# Mutating a minibinder against a Kocuria DUF4440 domain-containing protein

The target was a DUF4440 domain-containing protein from Kocuria.

Target sequence: MSPVRAAVPFYGDLMTDHGLMILVDGSVMDRDAVIASFNDAPGWDTYEITDPRLVPAGGQTAALIYKAKASRGDAEPFEAVMNSTYALVDGQPGLALYQQTTSTH

Starting binder: NNLEEFAEELLKFLQEIQESIRNKESPEKVFERIERAVKEIASRSSDDDGKEAFFFIKVILKDLYYQFYFIFLIRR

Structure prediction before any mutation:
Amino acid sequence: MSPVRAAVPFYGDLMTDHGLMILVDGSVMDRDAVIASFNDAPGWDTYEITDPRLVPAGGQTAALIYKAKASRGDAEPFEAVMNSTYALVDGQPGLALYQQTTSTH
Amino acid sequence: NNLEEFAEELLKFLQEIQESIRNKESPEKVFERIERAVKEIASRSSDDDGKEAFFFIKVILKDLYYQFYFIFLIRR
């Protein structure tokens, strides 16, 4: 199974019912919109994550802050600082919020 | 210092995941590595807070593996 085809069931289970992803262009995507976006998903050629930092927010919630750098073809690399906030829902961890913040370059 | 340990372990596994992607390993194989690593780390903790944090690590690693395909939305 290709990574793109595997991502649909994974994020369908991962995101909480009310989860949102906020992208650097200001888009706000719910779980259905995220899943639908995989129909036109060209992958990145390189993807690197650095400086991970885990921020607990009580016993049921934690945020992961990290920097990502990704490139595709000969386009300028994308860089951003990400916040992924995970919460336990019915004893299962899920992605409640994901937000990208540009690194100004 | 649980937070520092989790960050160091997370970075280590992220480097392994990035190498697996570069080597074109299947998602199934990458997830087997993640499950094995999480189980090994969880066996070192005897309290519920430690187990909970390692459970989050499993979810985080899977999310970051697929993050490769999420970021495409920014570069239309």
């Amino acid at each position: 199974m290709s990574p793109v085809r595997a991502a649909v069931p994974f994020y369908g289970d991962l995101m909480t019912d009310h989860g949102l992803m906020i992208l650097v262009d200001g888009s706000v995507m719910d779980r259905d919109a995220v899943i639908a976006s995989f129909n036109d998903a060209p992958g990145w050629d390189t993807y690197e994550i650095t400086d991970p930092r885990l921020v607990p927010a009580g016993g049921q919630t934690a945020a992961l802050i990290y920097k990502a750098k990704a490139s595709r073809g000969d386009a300028e690399p994308f860089e951003a600082v990400m916040n992924s906030t995970y919460a336990l829902v019915d004893g299962q961890p899920g992605l409640a919020l994901y937000q990208q913040t540009t690194s100004t370059h | 210092n649980n937070l520092e340990e989790f960050a160091e372990e997370l970075l280590k596994f992220l480097q392994e995941i990035q190498e697996s992607i570069r080597n074109k390993e299947s998602p199934e194989k990458v997830f087997e590595r993640i499950e094995r690593a999480v189980k090994e780390i969880a066996s070192r903790s005897s309290d519920d807070d430690g187990k909970e944090a390692f459970f989050f690590i499993k979810v985080i690693l899977k999310d970051l593996y697929y993050q490769f395909y999420f970021i495409f939305l920014i570069r239309r």

All structures and outcomes here were computed by a structure prediction model, so real binding may differ.

## Step 1: Phe6 to Val

Changing Phe6 to Val in the binder's first helix left the ranking about level. Both side chains rested against target Leu54, suggesting that the ring was dispensable. The starting sequence remained the working design.

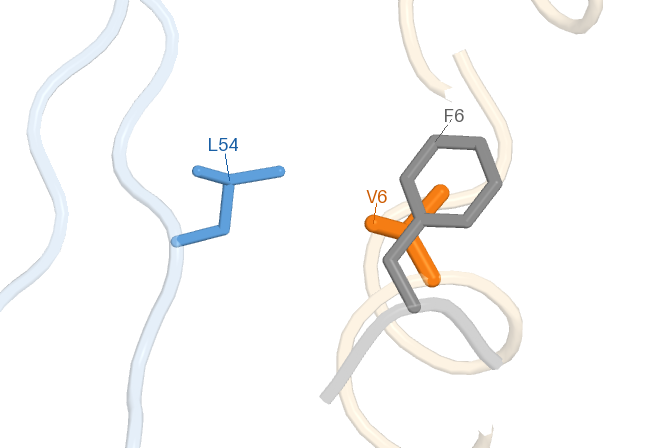
Binder Phe6 to Val, with the old side chain in gray, the new one in orange and target Leu54 in blue. Throughout, dashed lines are the polar contacts of just the one model drawn; the text counts only contacts that most of the models share.

## Step 2: Leu64 to His

Leu64 to His, in the binder's third helix, ranked better and was kept. The leucine had touched target Ile49, Leu64 and Tyr66, whereas histidine retained only Tyr66. Binder Gln18 gained a hydrogen bond to the backbone of target Tyr47, and binder Gln67 switched its hydrogen bond from target Tyr98 to Tyr47. A polar side chain may have suited this tyrosine-rich patch better than a purely greasy one.

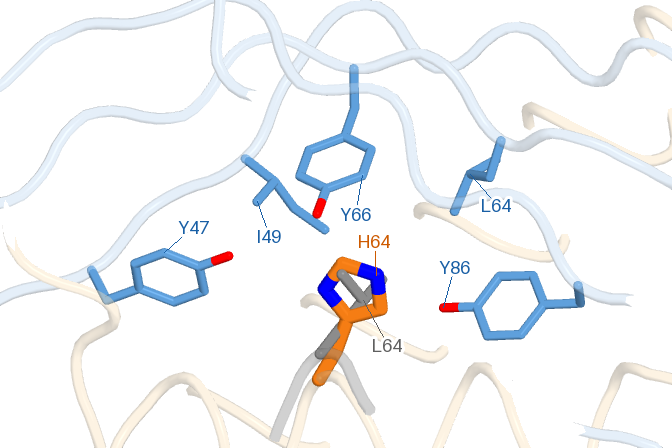
Binder Leu64 to His among target Tyr47, Ile49, Leu64, Tyr66 and Tyr86.

## Step 3: Leu14 to Gly, Gln18 to Leu, Ala53 to Asn

Leu14 to Gly and Gln18 to Leu in the first helix, with Ala53 to Asn in the third, came out behind in the prediction and were dropped. Glycine gave up a faint contact with target Ile49, and Leu18 leaned on target Tyr47 without glutamine's hydrogen bond. Position 53 had no consistent partner either way. The missing bond or glycine's tendency to weaken helices could have contributed.

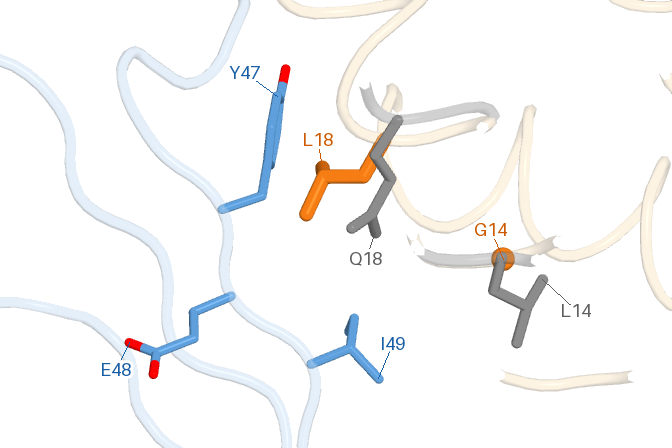
Binder Gln18 to Leu and Leu14 to Gly beside target Tyr47, Glu48 and Ile49.

## Step 4: Ala7 to Trp, Ile60 to Leu, Asp63 to Ile

Combining Ala7 to Trp in the first helix with Ile60 to Leu and Asp63 to Ile in the third ranked far worse. The binder could not be placed reliably, and the set was discarded. Previously, Ala7 had touched target Pro52, Ile60 had touched target Tyr86, and Asp63 had hydrogen bonded to target Tyr11 and Tyr86. An isoleucine side chain cannot accept such bonds, though crowding by tryptophan was also a plausible cause.

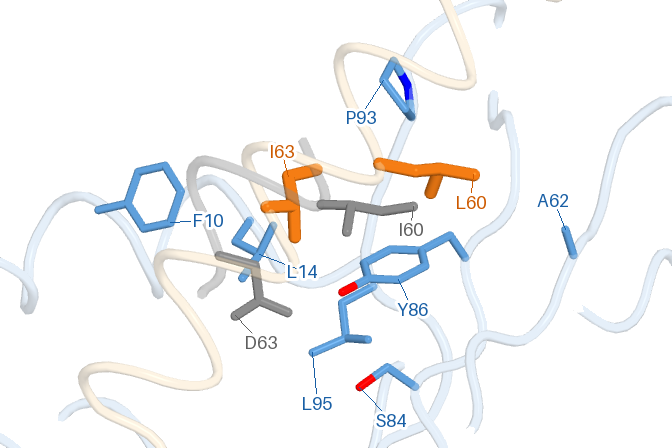
Binder Asp63 to Ile and Ile60 to Leu near target Phe10, Leu14, Tyr86 and Pro93.

## Step 5: Ala7 to Gln, Tyr65 to Lys

With Ala7 to Gln in the first helix and Tyr65 to Lys in the third, the binder was predicted to bind far worse, so neither was kept. Ala7 had sat against target Pro52, while Tyr65 had only grazed target Pro3. Glutamine may have been too large, but there was no trustworthy complex to inspect.

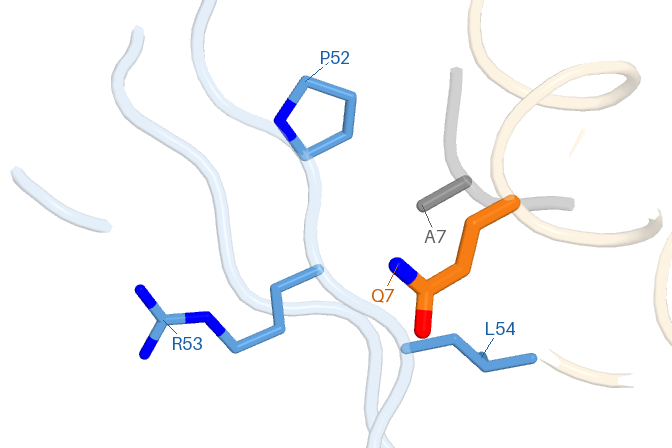
Binder Ala7 to Gln beside target Pro52, Arg53 and Leu54.

## Step 6: Phe6 to Met, Ile74 to Leu, Arg75 to Tyr

Phe6 to Met in the first helix, plus Ile74 to Leu and Arg75 to Tyr in the terminal loop, was superior by the score. All three entered the working design. Met6 kept only a light contact with target Leu54. Position 74 moved from target Asp25 and Phe78 to Leu23, while position 75 moved from target Leu23 to Phe78. An aromatic ring may have suited this hydrophobic surface better than charged arginine, although no mutation was tested alone.

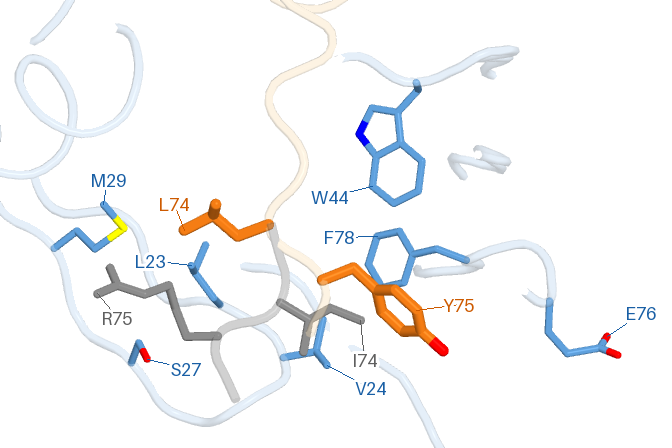
Binder Ile74 to Leu and Arg75 to Tyr near target Leu23, Val24, Trp44 and Phe78.

## Step 7: Leu3 to Ile

Near the start of the first helix, Leu3 to Ile ranked worse and was set aside. Leucine had lain against target Pro56, whereas isoleucine merely brushed target Leu54. Both are hydrophobic, so the difference probably came from where the side chain branches.

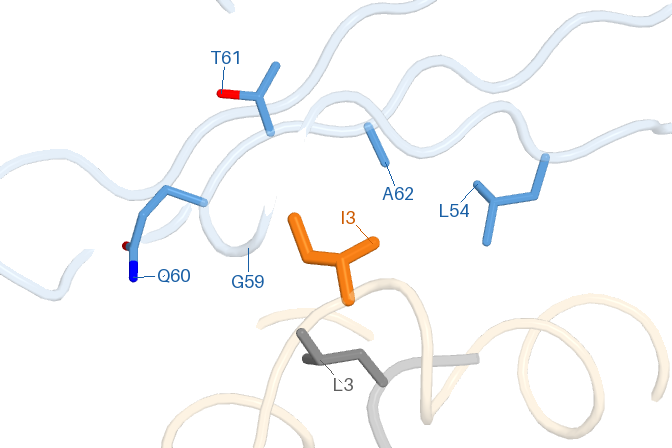
Binder Leu3 to Ile near target Leu54, Gly59 and Gln60, with the old binder superimposed on the new pose.

## Step 8: Ile71 to His, Tyr75 to Phe

The loop mutations Ile71 to His and Tyr75 to Phe came out ahead in the prediction and were carried forward. Ile71 had contacted target Trp44 and Tyr47, with a backbone hydrogen bond to Trp44; histidine kept only the Trp44 packing. Position 75 left target Phe78 for Pro42 and Trp44, and binder Asp49 reached target Pro56. The new ring contacts may have helped, but the two mutations' effects could not be separated.

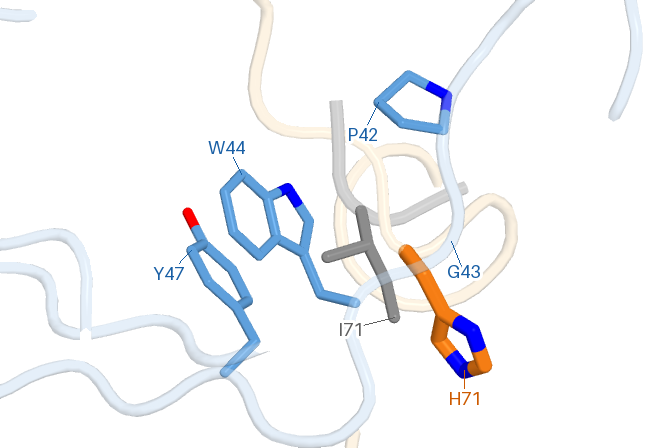
Binder Ile71 to His beside target Pro42, Gly43, Trp44 and Tyr47.

## Step 9: Leu11 to Lys, Phe56 to Arg, Ile60 to Phe

Leu11 to Lys in the first helix, with Phe56 to Arg and Ile60 to Phe in the third, was far inferior by the score and was rejected. Leu11 had covered target Ile49 and Pro52, Phe56 had nestled among target residues including Ala62, Tyr86, Leu88 and Pro93, and Ile60 had met target Leu64 and Tyr86. No dependable placement emerged, perhaps because these largely nonpolar sites could not take charge or extra bulk.

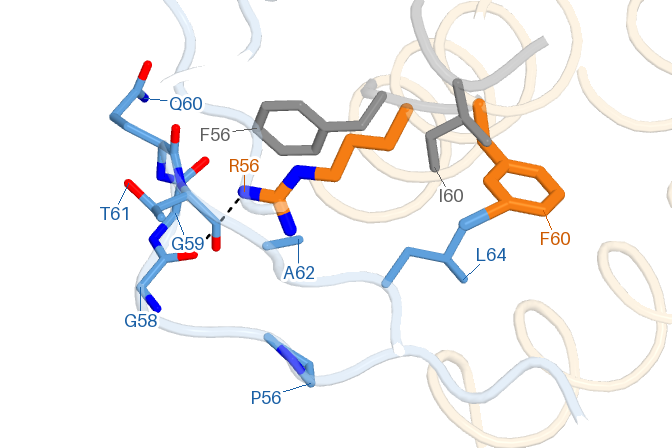
Binder Phe56 to Arg and Ile60 to Phe near target Gln60, Thr61, Ala62 and Leu64.

## Step 10: Leu11 to Ile, Glu52 to Ile

Pairing Leu11 to Ile in the first helix with Glu52 to Ile in the third ranked far worse, leaving the working design unchanged. Ile11 held target Pro52 but lost Ile49. Glu52 had hydrogen bonded to the backbone of target Gly59, whereas isoleucine only skimmed target Gly59 and Leu88. The binder also shifted, possibly because of either loss.

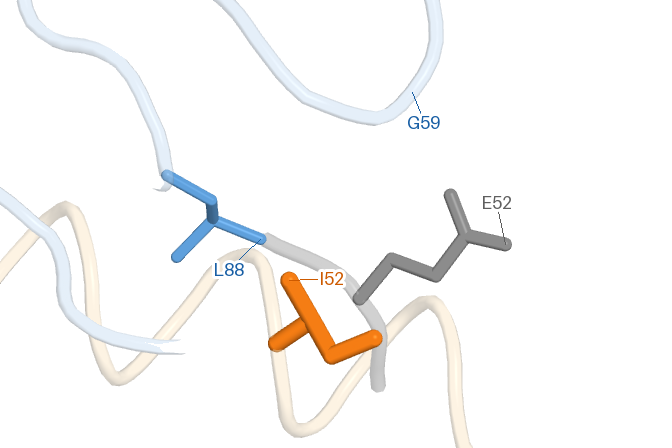
Binder Glu52 to Ile near target Gly59 and Leu88, with the old binder overlaid on the new pose.

## Step 11: Gln15 to Tyr

Gln15 to Tyr, in the first helix, came out far behind in the prediction and was dropped. A marginal contact with target Ile49 became a hydrogen bond to its backbone, but binder Ala7 lost target Pro52 and Leu54. Accommodating the ring may have disturbed packing farther along the helix.

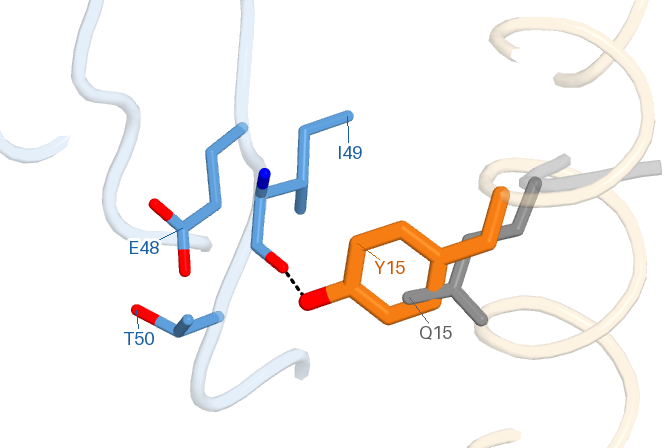
Binder Gln15 to Tyr beside target Glu48, Ile49 and Thr50.

## Step 12: Leu10 to Met

The first-helix variant Leu10 to Met was predicted to bind far worse, so leucine stayed. The side chain traded target Leu64 for Leu54, and binder Glu52 lost its hydrogen bond to target Gly59. These changes did not clearly explain so large a drop.

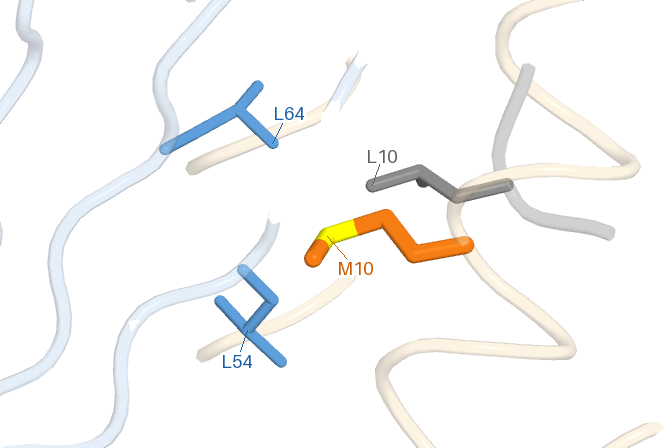
Binder Leu10 to Met with target Leu54 and Leu64.

## Step 13: Ala7 to Phe

Ala7 to Phe, alone in the first helix, ranked far worse and was discarded. Alanine had fitted against target Pro52 and Leu54, while the mutant had no reliable docking position. As in steps 4 and 5, a larger side chain probably lacked room.

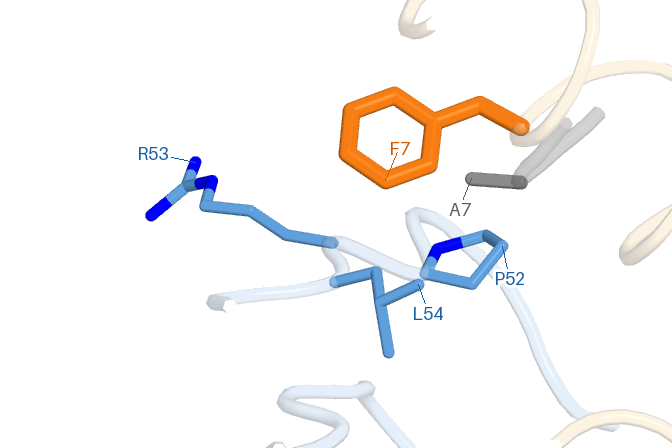
Binder Ala7 to Phe beside target Pro52, Arg53 and Leu54.

## Step 14: Phe75 to Leu

In the terminal loop, Phe75 to Leu roughly tied with the working design, which kept phenylalanine. Leucine contacted target Val24 and Phe78 instead of Pro42 and Trp44, suggesting that this end could use either hydrophobic patch.

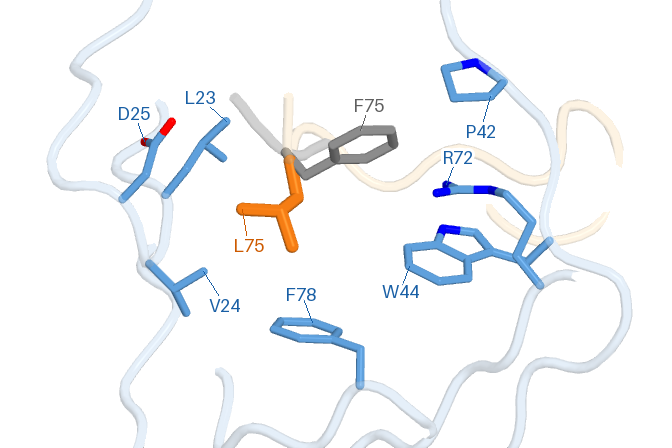
Binder Phe75 to Leu among target Val24, Pro42, Trp44 and Phe78.

## Step 15: His64 to Lys

His64 to Lys, in the third helix, was superior by the score and was adopted. Histidine had touched target Leu64 and Tyr66. Lysine stayed against Tyr66 and hydrogen bonded to target Tyr66 and Ser84. Its long chain likely preserved some packing while delivering an amino group to those hydroxyls. Binder Gln15 also gained a hydrogen bond to the backbone of target Ile49.

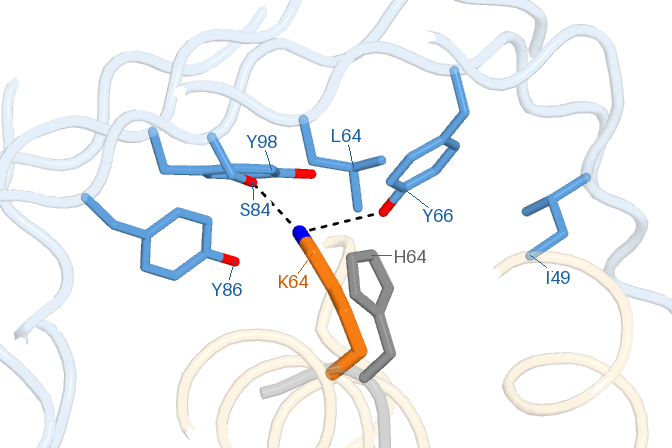
Binder His64 to Lys among target Leu64, Tyr66, Ser84 and Tyr86.

## Step 16: Phe68 to Leu, Phe70 to Tyr

Phe68 to Leu and Phe70 to Tyr, late in the third helix, ranked far worse and were not kept. Position 68 spread from target Tyr47 to Glu48 and Ile49 as well, while position 70 left target Phe38 for Pro3, Ala6 and Ala7. The binder moved, separating its Ala7 from target Pro52 and its Leu10 from target Leu64. That displacement may have outweighed the new contacts.

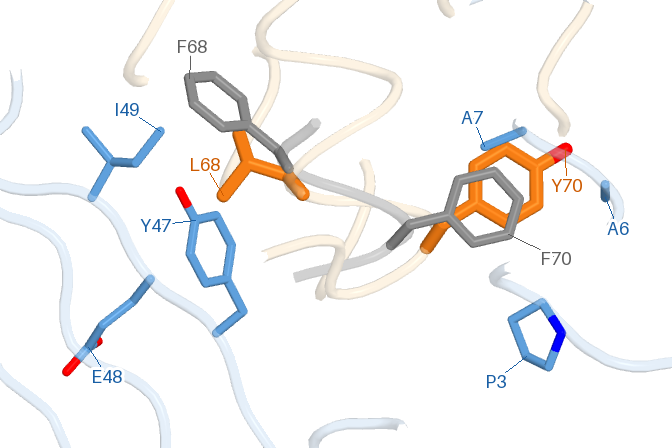
Binder Phe70 to Tyr and Phe68 to Leu near target Pro3, Ala6, Tyr47 and Ile49, with the old binder aligned onto the new pose.

## The final design

The working design from step 15 was the best overall and ranked far better than the start, with a confidently predicted interface. It carried Phe6 to Met, Leu64 to Lys, Ile71 to His, Ile74 to Leu and Arg75 to Phe.

Final binder: NNLEEMAEELLKFLQEIQESIRNKESPEKVFERIERAVKEIASRSSDDDGKEAFFFIKVILKDKYYQFYFHFLLFR

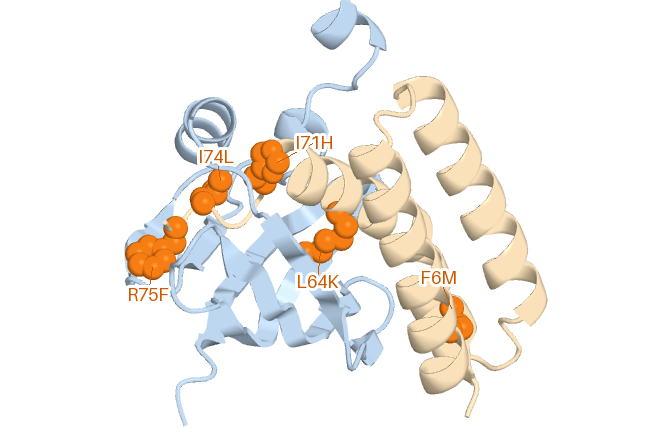
The final complex, with the target in pale blue, the binder in pale orange and side chains that differ from the start as orange spheres.

## What this target wants from a binder

Along the binder's first helix, the predictions favored a close fit: small Ala7 against target Pro52 and Leu54, and leucines at 3, 10 and 11. Even similar hydrophobic replacements at 3 and 10 ranked worse. Gln15 and Gln18 supplied hydrogen bonds to the target backbone.

On the third helix, they favored a polar residue at 64, with lysine reaching target Tyr66 and Ser84 ranking highest. The best model also kept hydrophobic Phe56 and Ile60 around target Tyr86, Asp63 bonded to target Tyr11 and Tyr86, and Phe68 and Phe70 against target Tyr47 and Phe38. Those positions were changed only in combinations, so their individual importance remained an inference.

Binder positions 6 and 75 tolerated different hydrophobic side chains. The predictions argued against bulk at 7 and tyrosine at 15 and, less directly, against charge at 11 or 56 and nonpolar replacements at 18, 52 or 63.